# An antibody against a PDZ domain-containing protein

The surface our antibody covers is a patch of strands edged by loops and a short helical stretch, with aromatic, aliphatic and acidic side chains side by side. It belongs to a PDZ domain-containing protein from a marine sediment metagenome.

Here is the target: MQGFKICDDKGFHIGLANGFTVSVQFGRGNYCQHHHDTNWGTPNAGRSFDAETAVFSPEDVLIPVNGNTVQGWQRPNDVVRLLTVVARQKITATHIRLKK

And here is the starting antibody Fv: VH: QVHLEESGGGLVKPGGSLRLSCVASGFTFSTHEMSWIRQAPGKGLEWLSYIYGDGITTSNADSMKGRFTISRDNARSSLYLQVHSLRVEDTAVYYCAREPDSPSEPVYAFDHWGQGTLVTVSS VL: QSALTQPPSASGTPGQRVTISCSGSSSIIRRGILHWYQQLPGTAPKLLIYSDNKRPSGVPDRFSGSRSGTSASLAISGLRSEDEADYYCAAFEYLTKIWVFGTGTKVTVL

The two are predicted to dock like this:
């Protein structure tokens, strides 16, 4: 679905015009700076240096990026790159390749 | 070497309670998510619950329905499953399993398992 | 109840290729991170394939996994007698944070 979705207090989804969705998560337990946080008796911090990302196809399928189903420790500029590449994908794509 | 050793199984009557333990060694216990999985005799694997390294955040299968409680003691490198109101259908081998703490790639998998502890529920 | 279905059995002679399917409700397969576990008789399960198609260290390359969006498959090429075991697909459903195991497939080497 196109648009933005808040995911609890951990992050968000971005639904793109071509039907792909990018998940960006940076709460406790995600593969980000908060991965090993142990002092959470309250909501997630609501900020992070990096994030865990994943990509869903228009058919709602979790698809790999450079062979990895989930990407950890993604900096903001890595997320910009991912969004740019995903937004250009054909709706039939079953994997994402990012150039180095 | 990574080792997981379950204990606390045994014969118990329906309605009874048990506390299962899993002692970990060979890795930094507190940085790994841990799960309990069971297998009834001659049957398949059934995931029950996992707990994050924080000792607070959990996820539970519907089959637990408030009768089972997962916990951990990171200072003792130990994982626990408290089991209440046991039924005959809870008869199974109970395994503990860990998820890796990969610094480069997130891996949501059970990369190491204990050998299991048998719980038999019989009158 | 498991949402992942496998054939109850599969068989082959030494050297043959055996393929095991894993299917289920569209959400579990589509949103799942898929793995395969081998359980030799009388032993605990062992991680065989993770994240669709990756092999842990020590797993021979004759084991391979694939996913076709709505189904997953494990292939065993060059079948050997020591491959006689139960094989389970498993999924970590990424949105709901739950694990589901498949129904299991007993592989017999004839």
């Amino acid at each position: 679905m196109q648009g933005f979705k808040i995911c609890d207090d951990k992050g968000f989804h971005i639904g793109l015009a071509n039907g792909f969705t990018v998940s960006v998560q940076f709460g406790r337990g995600n593969y980000c700076q908060h991965h090993h946080d142990t002092n959470w008796g309250t909501p997630n911090a609501g900020r992070s240096f990096d994030a865990e990302t994943a990509v869903f196809s228009p058919e709602d399928v979790l698809i790999p990026v450079n062979g990895n189903t989930v990407q950890g420790w993604q900096r903001p500029n890595d997320v910009v790159r991912l969004l740019t590449v995903v937004a250009r994908q054909k709706i039939t794509a079953t994997h994402i390749r990012l150039k180095k | 070497q990574v080792h997981l050793e379950e204990s606390g199984g045994g014969l118990v009557k329906p309605g009874g309670s048990l506390r299962l333990s899993c002692v970990a060694s060979g890795f930094t216990f507190s940085t790994h998510e841990m799960s309990w999985i069971r297998q009834a005799p001659g049957k398949g694997l059934e995931w029950l619950s996992y707990i994050y390294g924080d000792g607070i955040t959990t996820s539970n299968a519907d089959s637990m329905k408030g009768r089972f409680t997962i916990s951990r003691d990171n200072a003792r490198s130990s994982l626990y499953l408290q089991v209440h109101s046991l039924r005959v259908e809870d008869t199974a081998v109970y395994y503990c399993a860990r998820e890796p703490d990969s610094p480069s790639e997130p891996v949501y998998a059970f990369d190491h398992w204990g050998q299991g502890t048998l719980v038999t529920v019989s009158s | 109840q498991s949402a992942l279905t496998q054939p109850p059995s599969a068989s082959g002679t030494p050297g043959q290729r055996v393929t095991i399917s894993c299917s289920g409700s569209s959400s579990i397969i589509r949103r799942g991170i898929l793995h395969w576990y081998q359980q030799l008789p009388g032993t605990a399960p062992k991680l065989l394939i993770y994240s669709d198609n990756k092999r842990p260290s020590g797993v021979p390359d004759r084991f391979s996994g694939s996913r076709s969006g709505t189904s997953a498959s494990l292939a065993i090429s060059g079948l050997r007698s020591e491959d006689e075991a139960d094989y389970y697909c498993a999924a970590f459903e990424y949105l709901t944070k739950i694990w589901v195991f498949g129904t299991g497939t007993k592989v017999t080497v004839l």

Every structure and every change in binding comes from a computational model, and nothing is measured. Numbering is sequential along each chain, and antibody residues are labelled heavy-chain or light-chain. We compare each mutant with the baseline, our best design so far.

## The loops facing target Tyr31 and Asp60

The binder bearing heavy-chain Tyr108 to Leu, with light-chain Arg30 to Tyr and Asp52 to Tyr, is predicted to fall far below the baseline. Originally, heavy-chain Tyr108 hydrogen-bonds to target Glu52, light-chain Arg30 bonds to the target backbone at Glu59 and Leu62, and light-chain Asp52 grazes target Thr69. The mutant cannot be placed reliably, so we cannot tell which mutation does the damage.

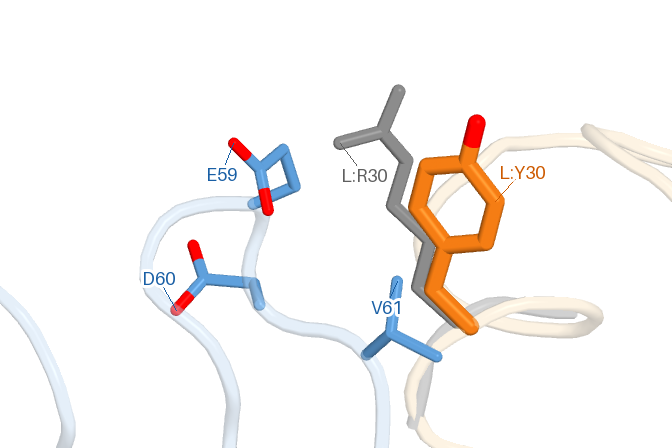
Light-chain Arg30 to Tyr beside target Glu59, Asp60 and Val61, with the old side chain gray, the new one orange and the target blue. These views use one predicted model apiece and draw its polar contacts as dashes; the discussion ignores those that don't recur across predictions.

For heavy-chain Ile56 to Phe, with light-chain Arg30 to Ile and Arg31 to Leu, the computed call is far worse. Again, no dependable pose emerges. In the baseline, heavy-chain Ile56 rests on target Trp40, and light-chain Arg31 forms a salt bridge with target Asp60. Removing both arginines beside an acidic loop is a plausible cause.

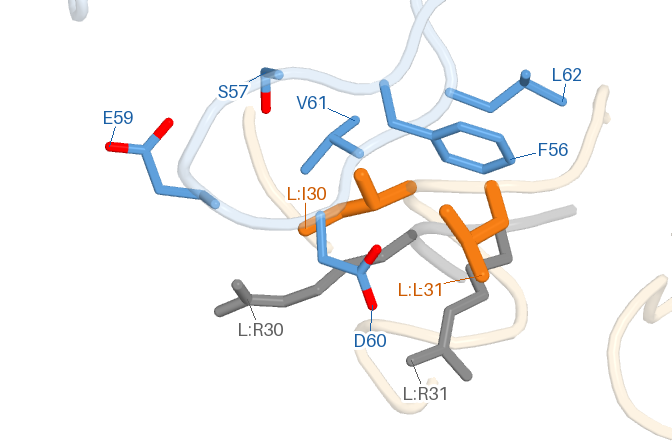
Light-chain Arg30 to Ile and Arg31 to Leu, overlaid on the earlier pose near target Phe56, Glu59, Asp60 and Leu62.

Modelled with the target, the mutant with heavy-chain Pro100 to Gly and Pro106 to Leu seems a much weaker binder. Heavy-chain Pro106 nestles against target Tyr31, Val70, Gln71 and Gly72, whereas leucine only skims Tyr31. Hydrogen bonds from heavy-chain positions 100 and 101 to target Tyr31 and His36 also disappear. Proline restricts the backbone, so one or both may shape this loop, CDR-H3.

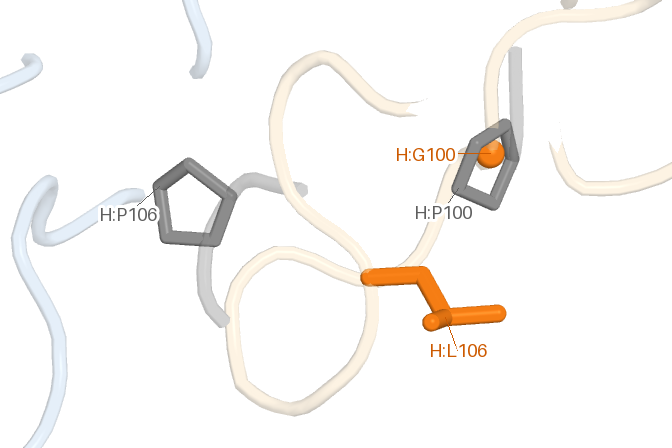
Heavy-chain Pro106 to Leu and Pro100 to Gly, with the old binder overlaid on the new pose.

If we change heavy-chain Tyr52 to Trp and Glu105 to Asn, plus light-chain Arg31 to Lys, predicted binding is poorer. The tryptophan still lies on target Arg28 and Gly29, the lysine keeps its bridge to target Asp60, and the asparagine adds hydrogen bonds to target Asn68 and Gly72. But CDR-H3 loses packing on target His36, Glu52 and Gly72, which may outweigh those additions.

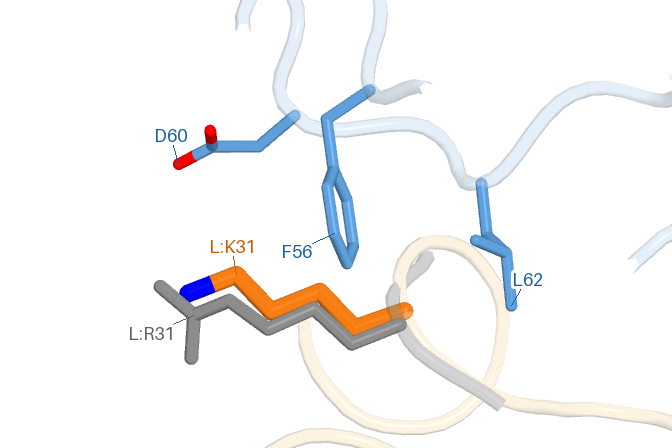
Light-chain Arg31 to Lys beside target Phe56, Asp60 and Leu62.

## Around target Glu52 and Phe56

The binder bearing heavy-chain Thr31 to Ile and Tyr108 to Met, with light-chain Gly32 to Leu, is predicted to underperform the baseline badly. The isoleucine adds a backbone bond to target His36, and the leucine finds no lasting partner. Methionine preserves the packing on target Tyr31 and Val70 but loses Glu52, suggesting that tyrosine's ring and hydroxyl suit this partly polar spot.

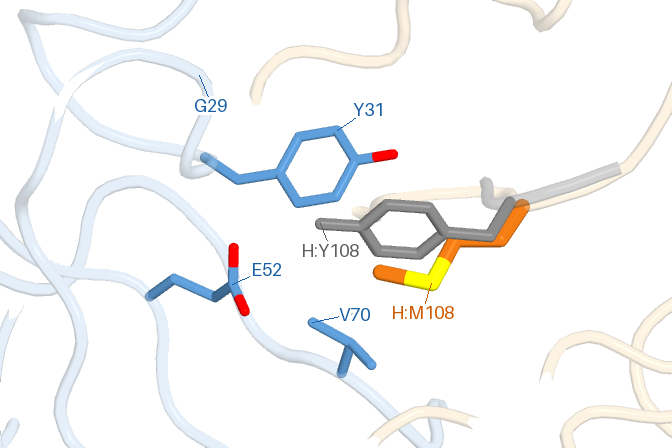
Heavy-chain Tyr108 to Met among target Gly29, Tyr31, Glu52 and Val70.

For heavy-chain Ile56 to Gly and Val107 to Pro, with light-chain Lys97 to Tyr, the prediction is far worse. Glycine removes the side chain that meets target Trp40, while the original valine and lysine only brush target Tyr31 and Lys10. An extra proline might distort CDR-H3, but we have no trustworthy pose to check.

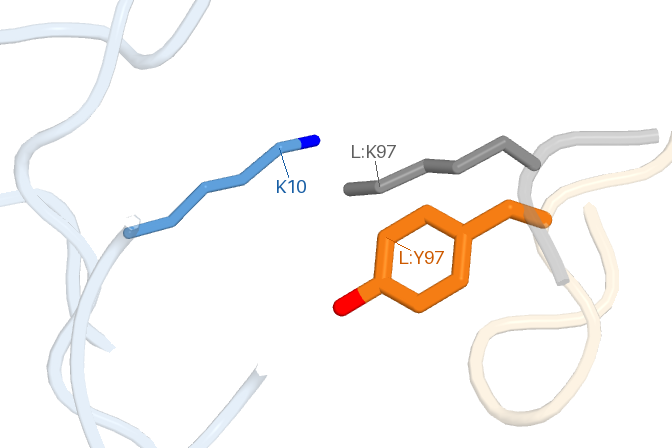
Light-chain Lys97 to Tyr, overlaid on the earlier pose near target Lys10.

In the modelled complex, heavy-chain Tyr52 to Phe and Glu105 to Gln, with light-chain Leu95 to Arg, appear to weaken binding. All three positions keep their packing. The glutamine even adds a hydrogen bond to target Asn68, and the arginine a salt bridge to target Asp60. The contacts do not explain this result.

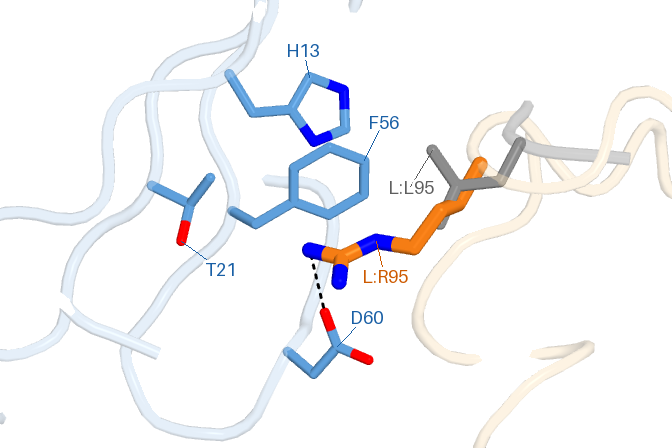
Light-chain Leu95 to Arg near target His13, Thr21, Phe56 and Asp60.

## The target stretch from Arg28 to His36

If we change heavy-chain Thr31 to Asn, Ser104 to Thr and Val107 to Ile, binding is expected to improve. The asparagine stays against target His36, and the new threonine remains at the fringe of target Trp73. The isoleucine's backbone now hydrogen-bonds to target Tyr31, perhaps reflecting a better-seated loop. We cannot divide the credit, and all three enter the baseline.

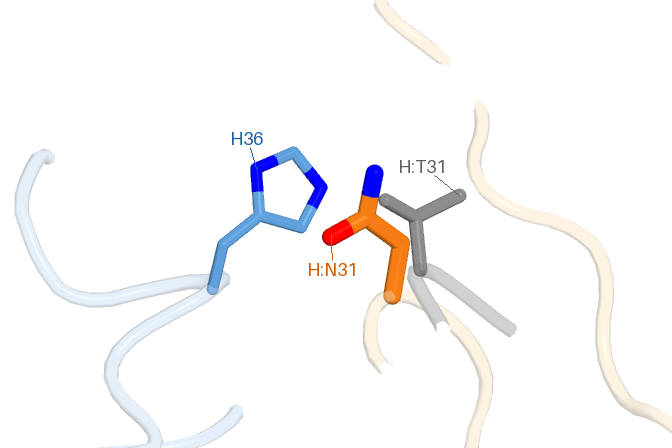
Heavy-chain Thr31 to Asn beside target His36.

The binder bearing heavy-chain Tyr52 to Gly and Pro100 to Ala, with light-chain Gly32 to Asn, is predicted to trail this baseline by a wide margin. The alanine keeps the backbone bond to target Tyr31, and the asparagine hardly reaches target Leu62. The visible loss is the aromatic ring against target Arg28 and Gly29, which glycine cannot replace.

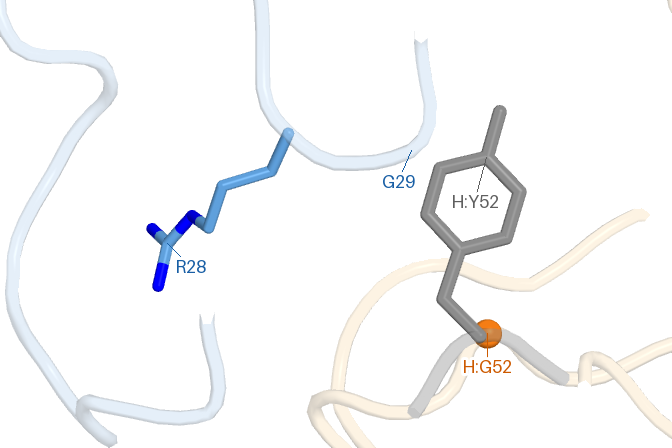
Heavy-chain Tyr52 to Gly beside target Arg28 and Gly29.

## Between target Lys10 and Glu52

For heavy-chain Glu33 to Thr, with light-chain Ile29 to Met and Lys97 to Arg, the computed call is better. Neither threonine nor methionine holds onto the target. The arginine still sits near the like charge of target Lys10, but it also reaches target Glu52 in a salt bridge. Elsewhere, heavy-chain Glu99 gains a hydrogen bond to target Tyr31, and the light chain adds packing on target Leu62 and Thr69, so the benefit may be partly indirect. We carry all three forward.

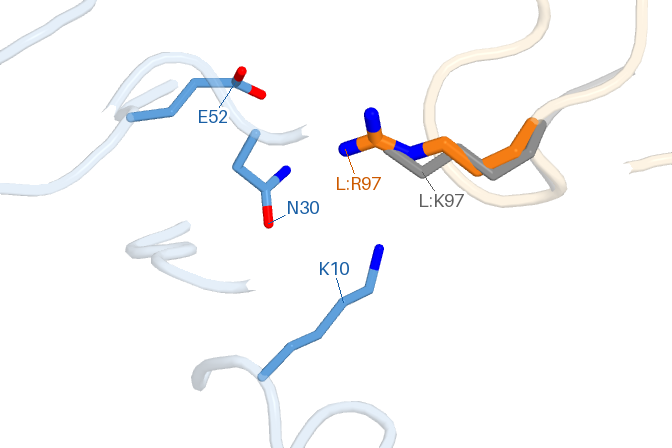
Light-chain Lys97 to Arg with target Lys10, Asn30 and Glu52.

Modelled with the target, the mutant with heavy-chain Gly55 to Arg and Ile56 to Pro, plus light-chain Arg97 to Leu, seems a weaker binder. The new arginine takes over the isoleucine's contact with target Trp40. Leucine cannot bridge to target Glu52, and heavy-chain Glu99 lets go of target Tyr31. Either loss could contribute.

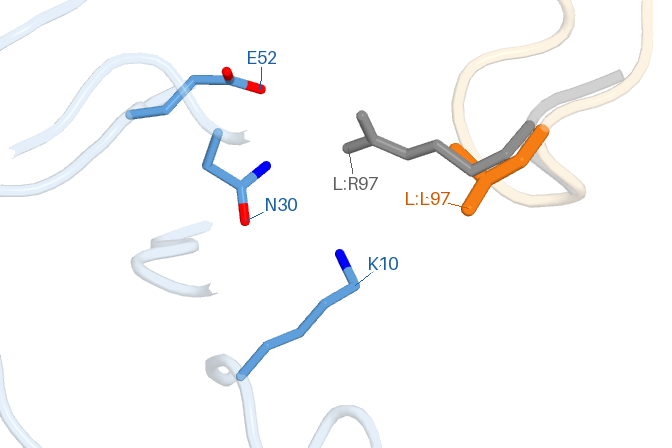
Light-chain Arg97 to Leu with target Lys10, Asn30 and Glu52.

If we change heavy-chain Asn31 to Arg and Ile107 to Val, plus light-chain Arg97 to Lys, predicted binding is poorer. The new arginine hydrogen-bonds to target His36, and the valine only grazes target Tyr31. Although lysine keeps the charge, the bridge to target Glu52 disappears, again along with the bond from heavy-chain Glu99.

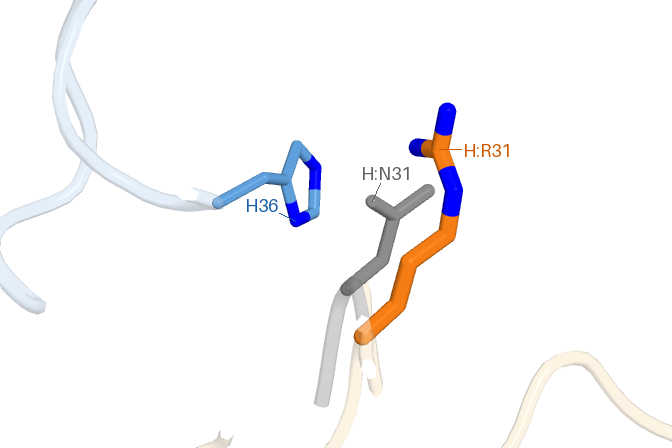
Heavy-chain Asn31 to Arg beside target His36.

## The target's helical histidines and the light-chain loops

The binder bearing heavy-chain Gly53 to Ser and light-chain Asp52 to Asn is predicted to perform much like the baseline. Serine settles against target His36 and asparagine brushes target Thr69, while heavy-chain Asp101 loses a hydrogen bond to target His35. These changes may cancel, and the baseline stands.

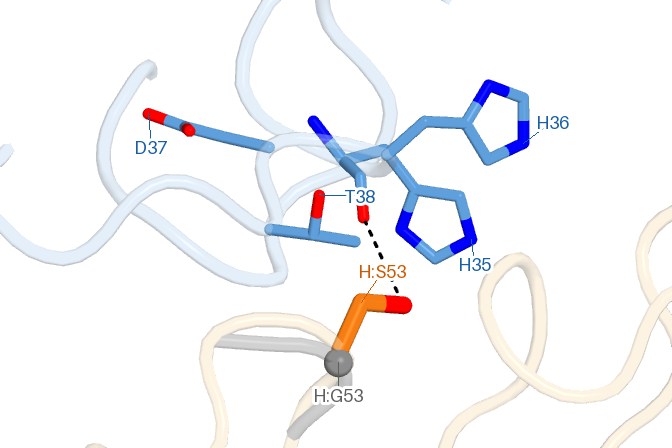
Heavy-chain Gly53 to Ser near target His35, His36, Asp37 and Thr38.

For light-chain Phe92 to Met, Arg97 to Lys and Ile98 to Val, the computed call is no real difference. Light-chain positions 92 and 98 have no stable target contact before or after. Notice that lysine again gives up the bridge to target Glu52, so that bridge appears dispensable in this combination. We keep the baseline.

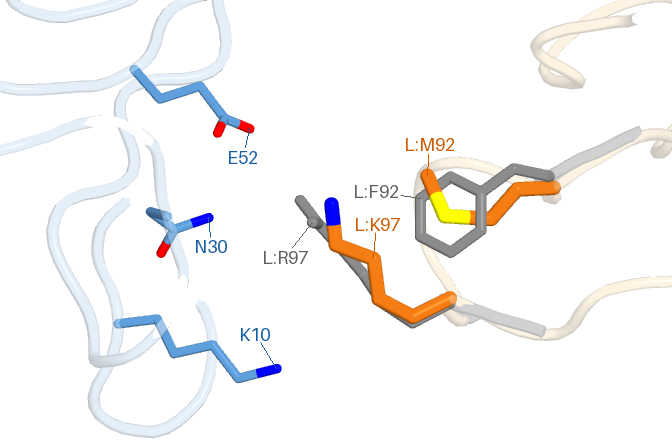
Light-chain Arg97 to Lys and Phe92 to Met with target Lys10, Asn30 and Glu52.

In the modelled complex, heavy-chain Gly53 to Ser with light-chain Trp99 to Phe appears to strengthen binding. This time serine both meets target His36 and hydrogen-bonds to the backbone of His35. CDR-H3 gains bonds to target Thr69, Gly72 and Trp73, though it loses one to His35 and some packing on Val70. Light-chain Arg97 no longer crowds target Lys10. Phenylalanine, like the tryptophan before it, makes no lasting target contact. Since the earlier serine mutant shows no gain, it may help indirectly, by repositioning the loops. Both mutations are kept.

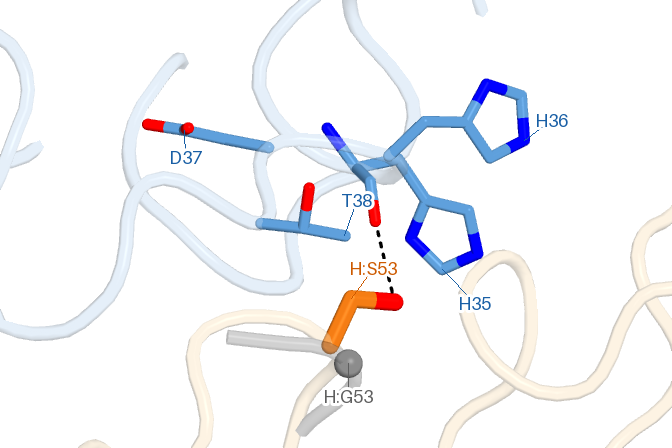
Heavy-chain Gly53 to Ser beside target His35, His36, Asp37 and Thr38.

## The whole interface

That mutant is our best design, predicted to bind far better than the start: VH: QVHLEESGGGLVKPGGSLRLSCVASGFTFSNHTMSWIRQAPGKGLEWLSYIYSDGITTSNADSMKGRFTISRDNARSSLYLQVHSLRVEDTAVYYCAREPDSPTEPIYAFDHWGQGTLVTVSS VL: QSALTQPPSASGTPGQRVTISCSGSSSIMRRGILHWYQQLPGTAPKLLIYSDNKRPSGVPDRFSGSRSGTSASLAISGLRSEDEADYYCAAFEYLTRIFVFGTGTKVTVL

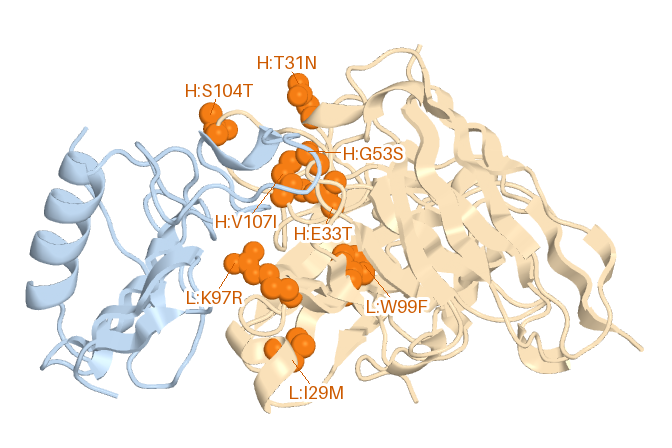
The final complex, with the target pale blue, the binder pale orange and side chains that differ from the start as orange spheres.

So what does this target want? Mutations always come in groups here, so each preference is an inference. At the centre, the predictions favor tyrosine at heavy-chain 108, packing on target Tyr31 and bonding to Glu52. Light-chain Tyr94, never varied, also bonds to target Glu52 and covers Phe56. Alongside, the predictions favor a CDR-H3 that retains heavy-chain Pro100 and Pro106 and offers its backbone to target Tyr31, Gly72 and Trp73.

Around the edges, they favor light-chain Arg30 and Arg31 by the acidic loop and, less firmly, light-chain Arg97 toward target Glu52. They also favor heavy-chain Tyr52 over target Arg28 and Gly29, and small polar residues at heavy-chain 31 and 53 by target His36.

They disfavor swapping these arginines or heavy-chain Tyr108 for purely hydrophobic residues, cutting packing side chains down to glycine, and accepting new polar contacts at the cost of existing packing.